# Substitutions in a minibinder against a Sel1 repeat family protein

The target was a Sel1 repeat family protein from Gnathostomata.

Target sequence: MIAPNFHFHVVHMYAHLGYPNAQHIVGQRYLKGAGVEKNEEKAMQWFRQAAEKGHPHSSFNLAVGKLKNMTAMLEEGDVEKLLNVAAGQGVQEAQNLLENIRNRHLP

Starting binder: LPGLSRSEQVVVAFLLLLPRVLARAEEDGGGDDGEDRLRAVIDRALENYNRAYQEAEAEEAAEQ

Computed backbone of the complex, before any changes:
């Protein structure tokens, strides 16, 4: 039997080696508390690392996290920049959110 | 291996595969383009591995 949370430790190691998909995966694990204690600030730190390399879903998650006040590390103007990166790479939720922010139709 | 769940088998398979890929790239590697391509292959493998792991994990949970 493999130790509990071994999957997290494998992806965590690759995240430290700078692999954007691993960084995104680790961020999701921290955000949901899956295999590791939930930690929103650590989740945002990992999403930022992947977003700096253009990872689209990490860019989206980081932007949403800022809107939900999960991190102090971004400025408000950074939210649209991150959403544009994600939308430009096909993340539909990012395009929807951009449209709602600009039109103020979504609660 | 006897006693391993499907999700555990996915982890073991991933760990056994990647060192072989890395060893072969080291034989060829020296150029920046080669290293970047290898990193992209590894990053894509990480995404595929995580998807397989999550599918196995979900199937195991549904069986309970």
């Amino acid at each position: 039997m493999i130790a509990p949370n071994f999957h997290f430790h494998v992806v965590h190691m690759y995240a430290h080696l700078g692999y954007p998909n691993a960084q995104h995966i680790v961020g999701q694990r921290y955000l949901k508390g899956a295999g590791v204690e939930k930690n929103e600030e650590k989740a945002m730190q990992w999403f930022r690392q992947a977003a700096e390399k253009g990872h689209p879903h990490s860019s989206f998650n980081l932007a949403v996290g800022k809107l939900k006040n999960m991190t102090a590390m971004l400025e408000e103007g950074d939210v649209e920049k991150l959403l544009n990166v994600a939308a430009g790479q096909g993340v539909q939720e990012a395009q929807n959110l951009l449209e709602n922010i600009r039109n103020r139709h979504l609660p | 291996l006897p006693g391993l769940s499907r999700s555990e088998q996915v982890v073991v398979a991933f760990l056994l595969l990647l060192p072989r890929v890395l060893a072969r790239a080291e034989e060829d590697g020296g150029g920046d383009d080669g290293e970047d391509r290898l990193r992209a292959v590894i990053d894509r493998a990480l995404e595929n591995y995580n998807r397989a792991y999550q599918e196995a994990e979900a199937e195991e949970a549904a069986e309970q």

Binding was never measured; all structures and outcomes described here were computational predictions.

## Design 1: L4I, L15W

Introducing L4I and L15W into the starting binder, the first template, was predicted to weaken binding greatly. Leu4, in a loop, had rested against target Ile2, and Leu15, in helix 1, against target Phe6 and Val10. Tryptophan may have been too bulky there, but neither substitution was tested alone.

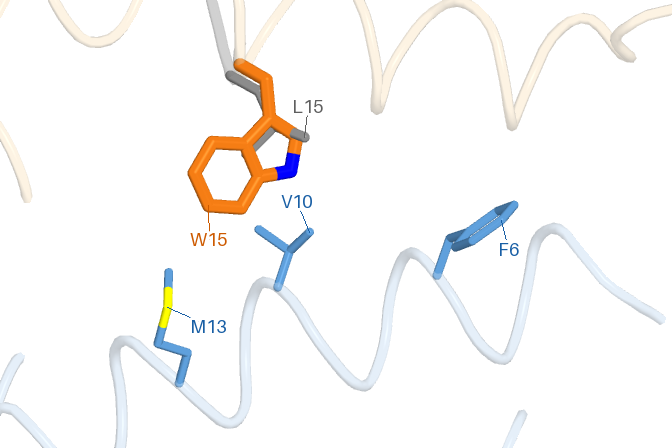
L15W near target Phe6, Val10 and Met13, with the old side chain gray, the new one orange and target residues blue. Only one of the repeated predictions is pictured each time, with dashes for its possible hydrogen bonds; a bond that most other predictions lack is treated as absent in the text.

## Design 2: V11T, Y49I

With V11T and Y49I, the modelled interface deteriorated sharply. Val11 in helix 1 had contacted target Phe6, while Tyr49 in helix 2 had packed against and hydrogen-bonded to target His7. Threonine added polarity at a hydrophobic contact, and isoleucine replaced a long aromatic side chain with a short, branched one. Either could have been responsible.

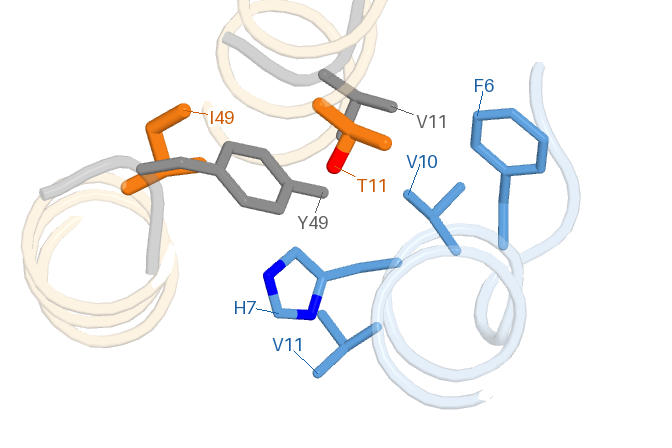
V11T and Y49I beside target Phe6, His7 and Val10.

## Design 3: Y49H

Y49H alone was predicted to impair binding severely, and the binder could not be placed reliably. Although histidine is aromatic and can form hydrogen bonds, it may have been too short or too polar to replace tyrosine against target His7.

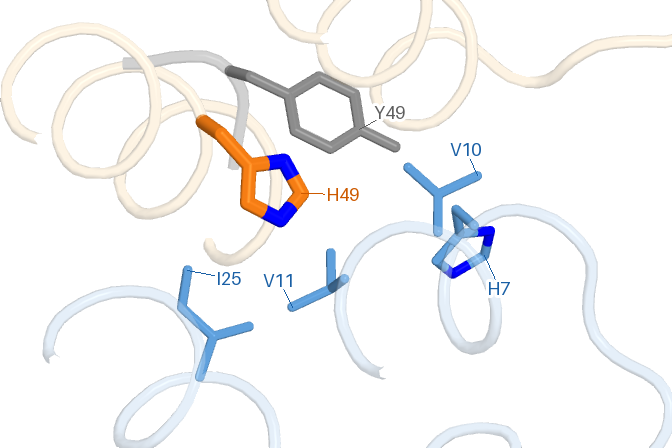
Y49H among target His7, Val10, Val11 and Ile25.

## Design 4: F14I, D43N

The design carrying F14I and D43N was predicted to bind far more weakly. Phe14 in helix 1 had lain against target Val10 and Tyr14. Asp43 in helix 2 had touched target Tyr19 and hydrogen-bonded to Asn21. Since asparagine preserves aspartate's shape, losing the phenyl ring seemed the likelier cause.

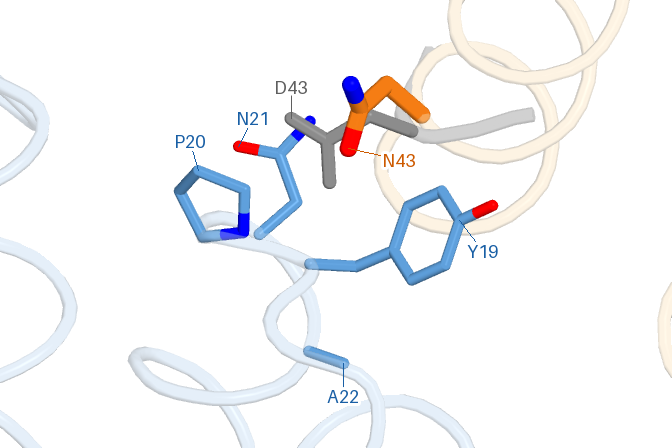
D43N beside target Tyr19, Pro20 and Asn21.

## Design 5: N50S

The helix 2 substitution N50S was predicted to diminish binding greatly. Asn50 had hydrogen-bonded to target His7 and packed against both it and Ile25. Serine, though also polar, was probably too short to bridge them. The starting binder remained the template.

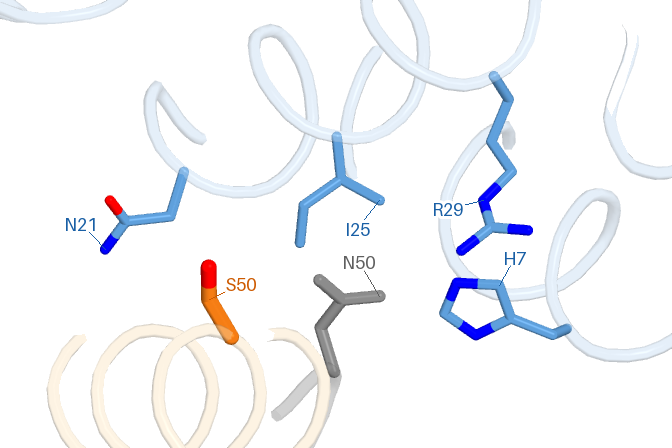
N50S with target His7, Ile25 and Arg29.

## Design 6: E8I

E8I, in helix 1, was predicted to strengthen binding. Glu8 had contacted target Ile2 and hydrogen-bonded to its backbone; Ile8 settled against target Ala3 instead. Elsewhere, binder Tyr53 gained a hydrogen bond to the Ala3 backbone, while binder Arg39 lost one to the backbone of target Leu17. A hydrophobic side chain apparently suited the nonpolar start of this target helix. This design became the template.

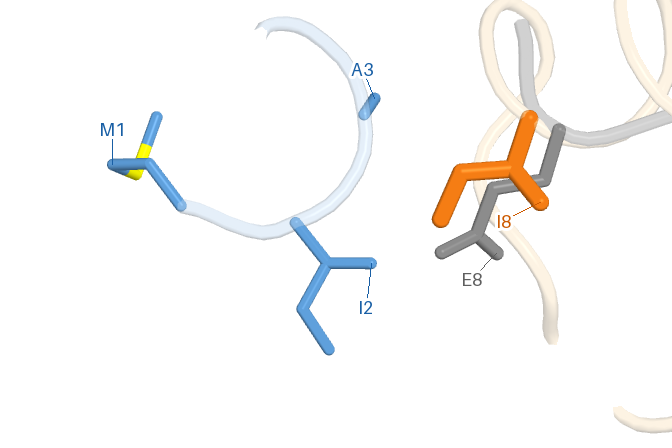
E8I beside target Met1, Ile2 and Ala3.

## Design 7: I8M, R39V, Y49T, N50L

Together, I8M, R39V, Y49T and N50L were predicted to weaken binding severely. In the template, Ile8 had contacted target Ala3, and Arg39 target Tyr19, while Tyr49 and Asn50 had both hydrogen-bonded to target His7. Short threonine and nonpolar leucine may have left that histidine poorly supported, but no dependable arrangement emerged to confirm this.

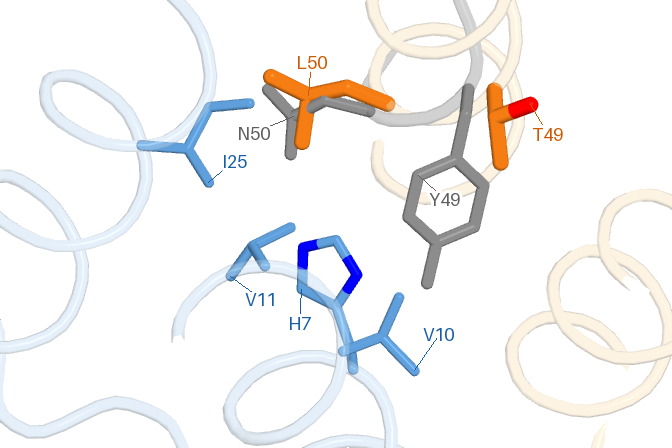
N50L and Y49T superimposed on the earlier design's pose, near target His7 and Ile25.

## Design 8: Y49M, Y53F

The modelled interface improved with Y49M and Y53F, both in helix 2. Met49 still lay against target His7, and Phe53 against Ala3 and His7, although both tyrosine hydrogen bonds disappeared. Binder Ile8 and Val11 gained contacts with target Phe6 and Val10, respectively, while binder Leu15 lost Phe6. Binder Arg39 recovered its bond to target Leu17.

Position 49 thus did not require a hydrogen bond here. Long, flexible methionine may have supplied packing that histidine, isoleucine and threonine could not, though its effect was not isolated. Both substitutions joined E8I in the template.

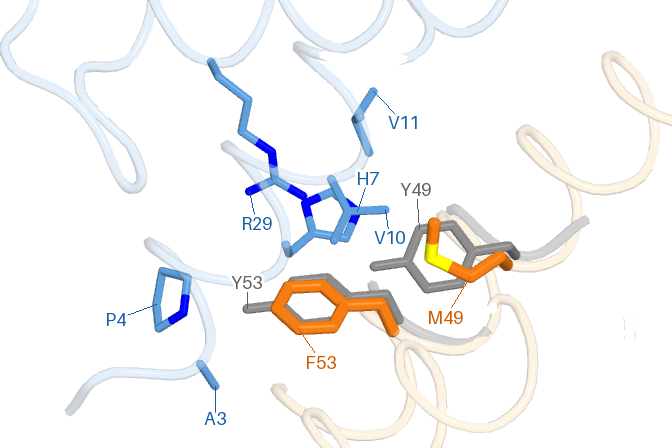
Y53F and Y49M around target Ala3, His7 and Val10.

## Design 9: F14I, L18F, R39K, I42A

Combining F14I, L18F, R39K and I42A was predicted to impair binding greatly. Binder Phe14, Leu18 and Ile42 had all met target Tyr14, while Arg39 and Ile42 had met target Tyr19. Shrinking positions 14 and 42 plausibly removed support for these rings that a larger residue 18 could not restore.

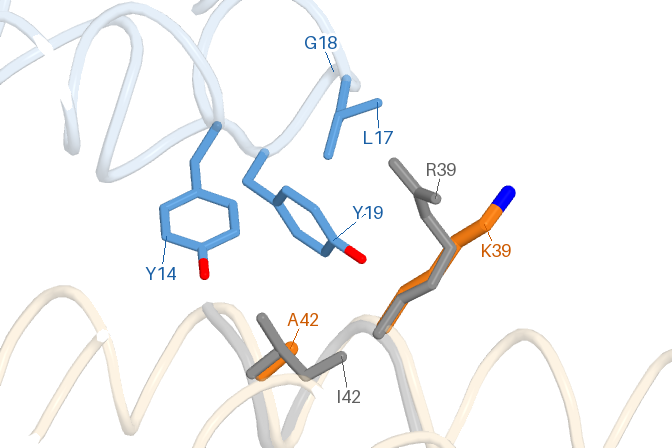
R39K and I42A near target Tyr14, Leu17 and Tyr19.

## Design 10: I8E, R39D, D43N, F53Y

With I8E, R39D, D43N and F53Y, the design was predicted to bind more weakly. Glu8 gave up target Ala3 and Phe6 and only grazed Ile2, and Tyr53 also lost Ala3. Asp39 hydrogen-bonded to target Tyr19 instead of Leu17, while Asn43 held target Asn21 but left Tyr19. Reduced packing around Ala3 was one plausible explanation.

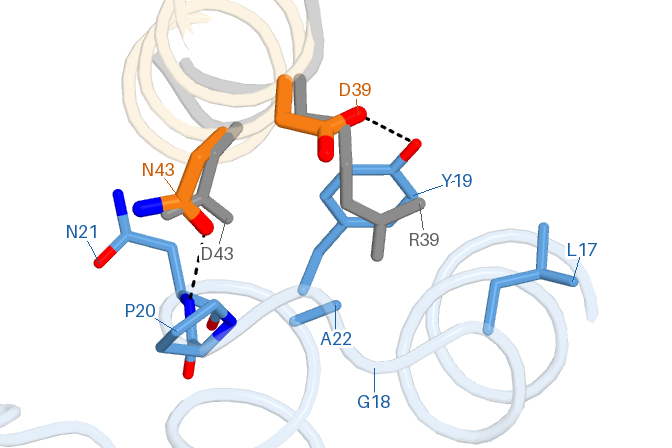
D43N and R39D along target Leu17, Tyr19 and Asn21.

## Design 11: D43N

On its own, D43N left predicted binding essentially unchanged. Asn43 kept the hydrogen bonds to target Asn21 that involved backbone atoms, but lost the side-chain bond and the Tyr19 contact; binder Leu46 gained target Ala22. The negative charge therefore seemed dispensable, pointing to the other substitutions in designs 4 and 10. The template retained Asp43.

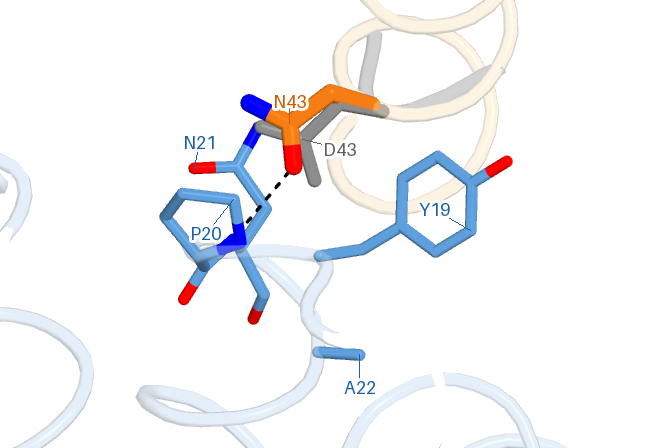
D43N with target Tyr19, Asn21 and Ala22.

## Design 12: I8F, L15K, L46R, E47D

I8F, L15K, L46R and E47D were predicted to diminish binding sharply. Leu15 had contacted target Val10, and Leu46 target Tyr14 and Tyr19, so both hydrophobic contacts received charges, which are costly to bury. Enlarging residue 8 or shortening Glu47, which had hydrogen-bonded to target Asn21, could also have contributed.

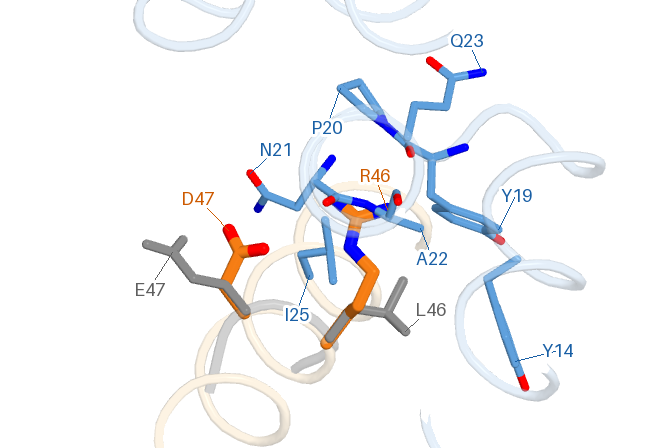
L46R and E47D overlaid on the earlier design's pose, near target Tyr14, Tyr19 and Asn21.

## Design 13: E47S, N50Y

The modelled interface deteriorated after E47S and N50Y. Ser47 still touched target Asn21 but made no hydrogen bond to it. Tyr50 lay against target His7 and Ile25, without the bonds that this template's Asn50 made to His7 and Arg29. Packing apparently did not compensate for the lost polar contacts.

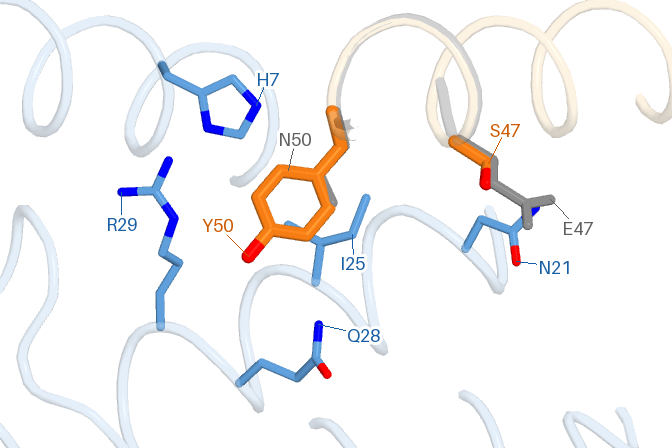
N50Y and E47S among target His7, Asn21, Ile25 and Arg29.

## Design 14: P2S, I8E, N50Y, F53Y

A design with P2S, I8E, N50Y and F53Y was predicted to bind much more weakly. The binder's loop residue Pro2 had made no lasting target contact. Suspicion therefore fell on the other substitutions, which had accompanied lost Ala3 packing in design 10 or lost hydrogen bonds in design 13.

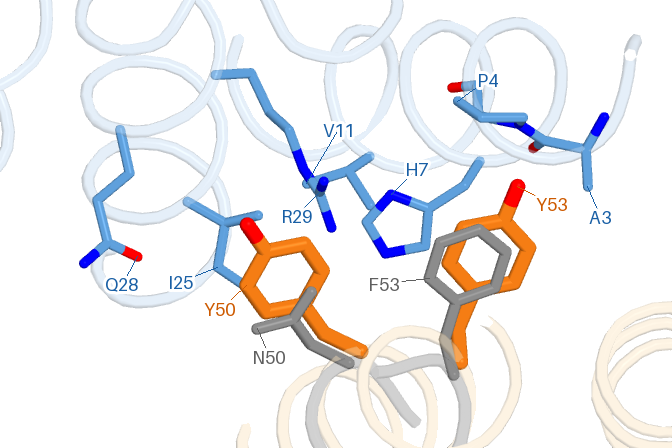
N50Y and F53Y placed on the earlier design's pose, near target Ala3, His7 and Ile25.

## Design 15: I42H, E60I

The helix 2 pair I42H and E60I was predicted to weaken binding greatly. Glu60 had not consistently touched the target, whereas Ile42 had nestled against target Tyr14 and Tyr19. A polar imidazole at that hydrophobic position was the more probable cause.

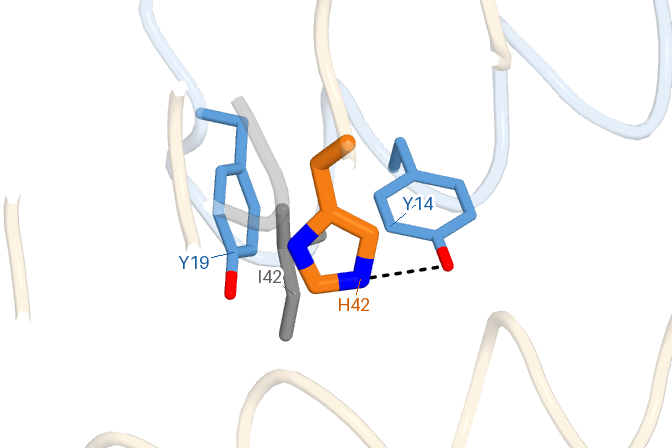
I42H beside target Tyr14 and Tyr19.

## Design 16: L15E, R39K, E47D, F53H

With L15E, R39K, E47D and F53H, the modelled interface deteriorated severely. Polar residues replaced Leu15, which had met target Val10, and Phe53, which had covered target Ala3 and His7. The shorter residues 39 and 47 might also have missed their hydrogen bonds to target Leu17 and Asn21. These effects could not be separated.

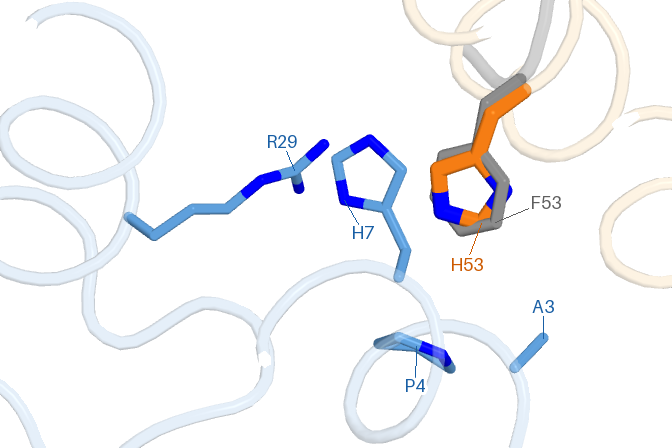
F53H mapped onto the earlier design's pose, near target Ala3, Pro4 and His7.

## Design 17: L18M, L22V, E47L, E55R

L18M, L22V, E47L and E55R together were predicted to boost binding. Leu47 rested against target Asn21 without glutamate's hydrogen bond, Met18 only brushed target Tyr14 where leucine had packed, and binder Leu15 regained target Phe6. Positions 22 and 55 made no persistent target contact before or after. The contacts did not clearly explain the gain. All four substitutions were kept.

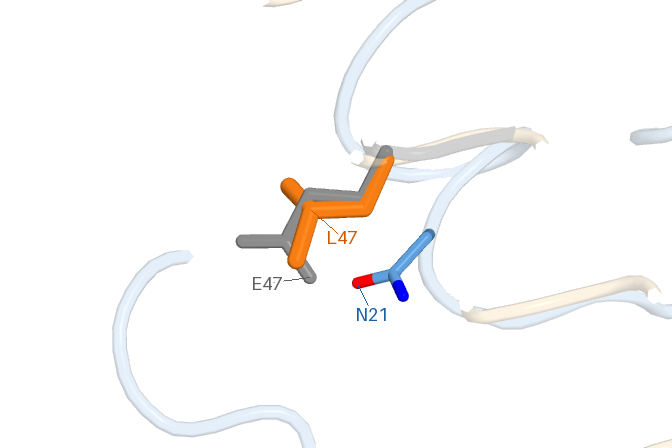
E47L beside target Asn21.

## The final design

Design 17 was the best overall and was predicted to bind far more tightly than the starting binder. It carried E8I, L18M, L22V, E47L, Y49M, Y53F and E55R.

Final sequence: LPGLSRSIQVVVAFLLLMPRVVARAEEDGGGDDGEDRLRAVIDRALLNMNRAFQRAEAEEAAEQ

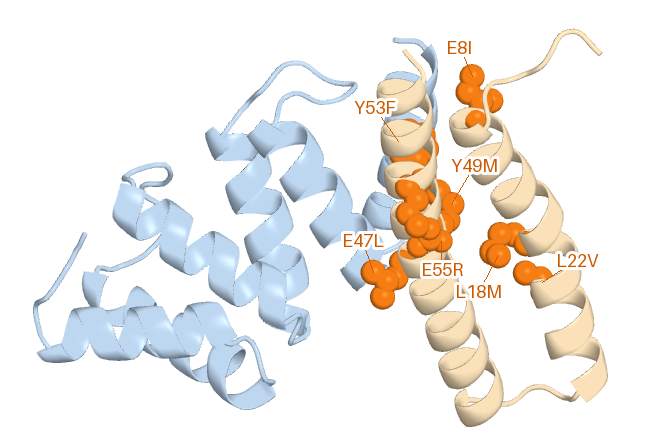
The final complex, with the target pale blue, the binder pale orange and side chains differing from the start as orange spheres.

## What the target wanted from a binder

The predictions favored a hydrophobic face on binder helix 1, with Ile8, Val11, Val12, Phe14 and Leu15 covering target Ala3, Phe6, Val10 and Tyr14. On helix 2, they favored aliphatic Ile42 and Leu46 against target Tyr14 and Tyr19, and sizeable nonpolar Met49 and Phe53 against His7.

Polar side chains were retained where Asn50 hydrogen-bonded to target His7 and Asp43 to target Asn21, with asparagine serving about equally at position 43. Hydrogen bonds from positions 8, 47, 49 and 53 were dispensable.

The clearest substitutions to avoid were Y49H and N50S, each tested alone. Less directly, the combined designs argued against shrinking binder positions 14 and 42, placing bulky residues at 15 or 50, and introducing charged or polar side chains into the hydrophobic faces.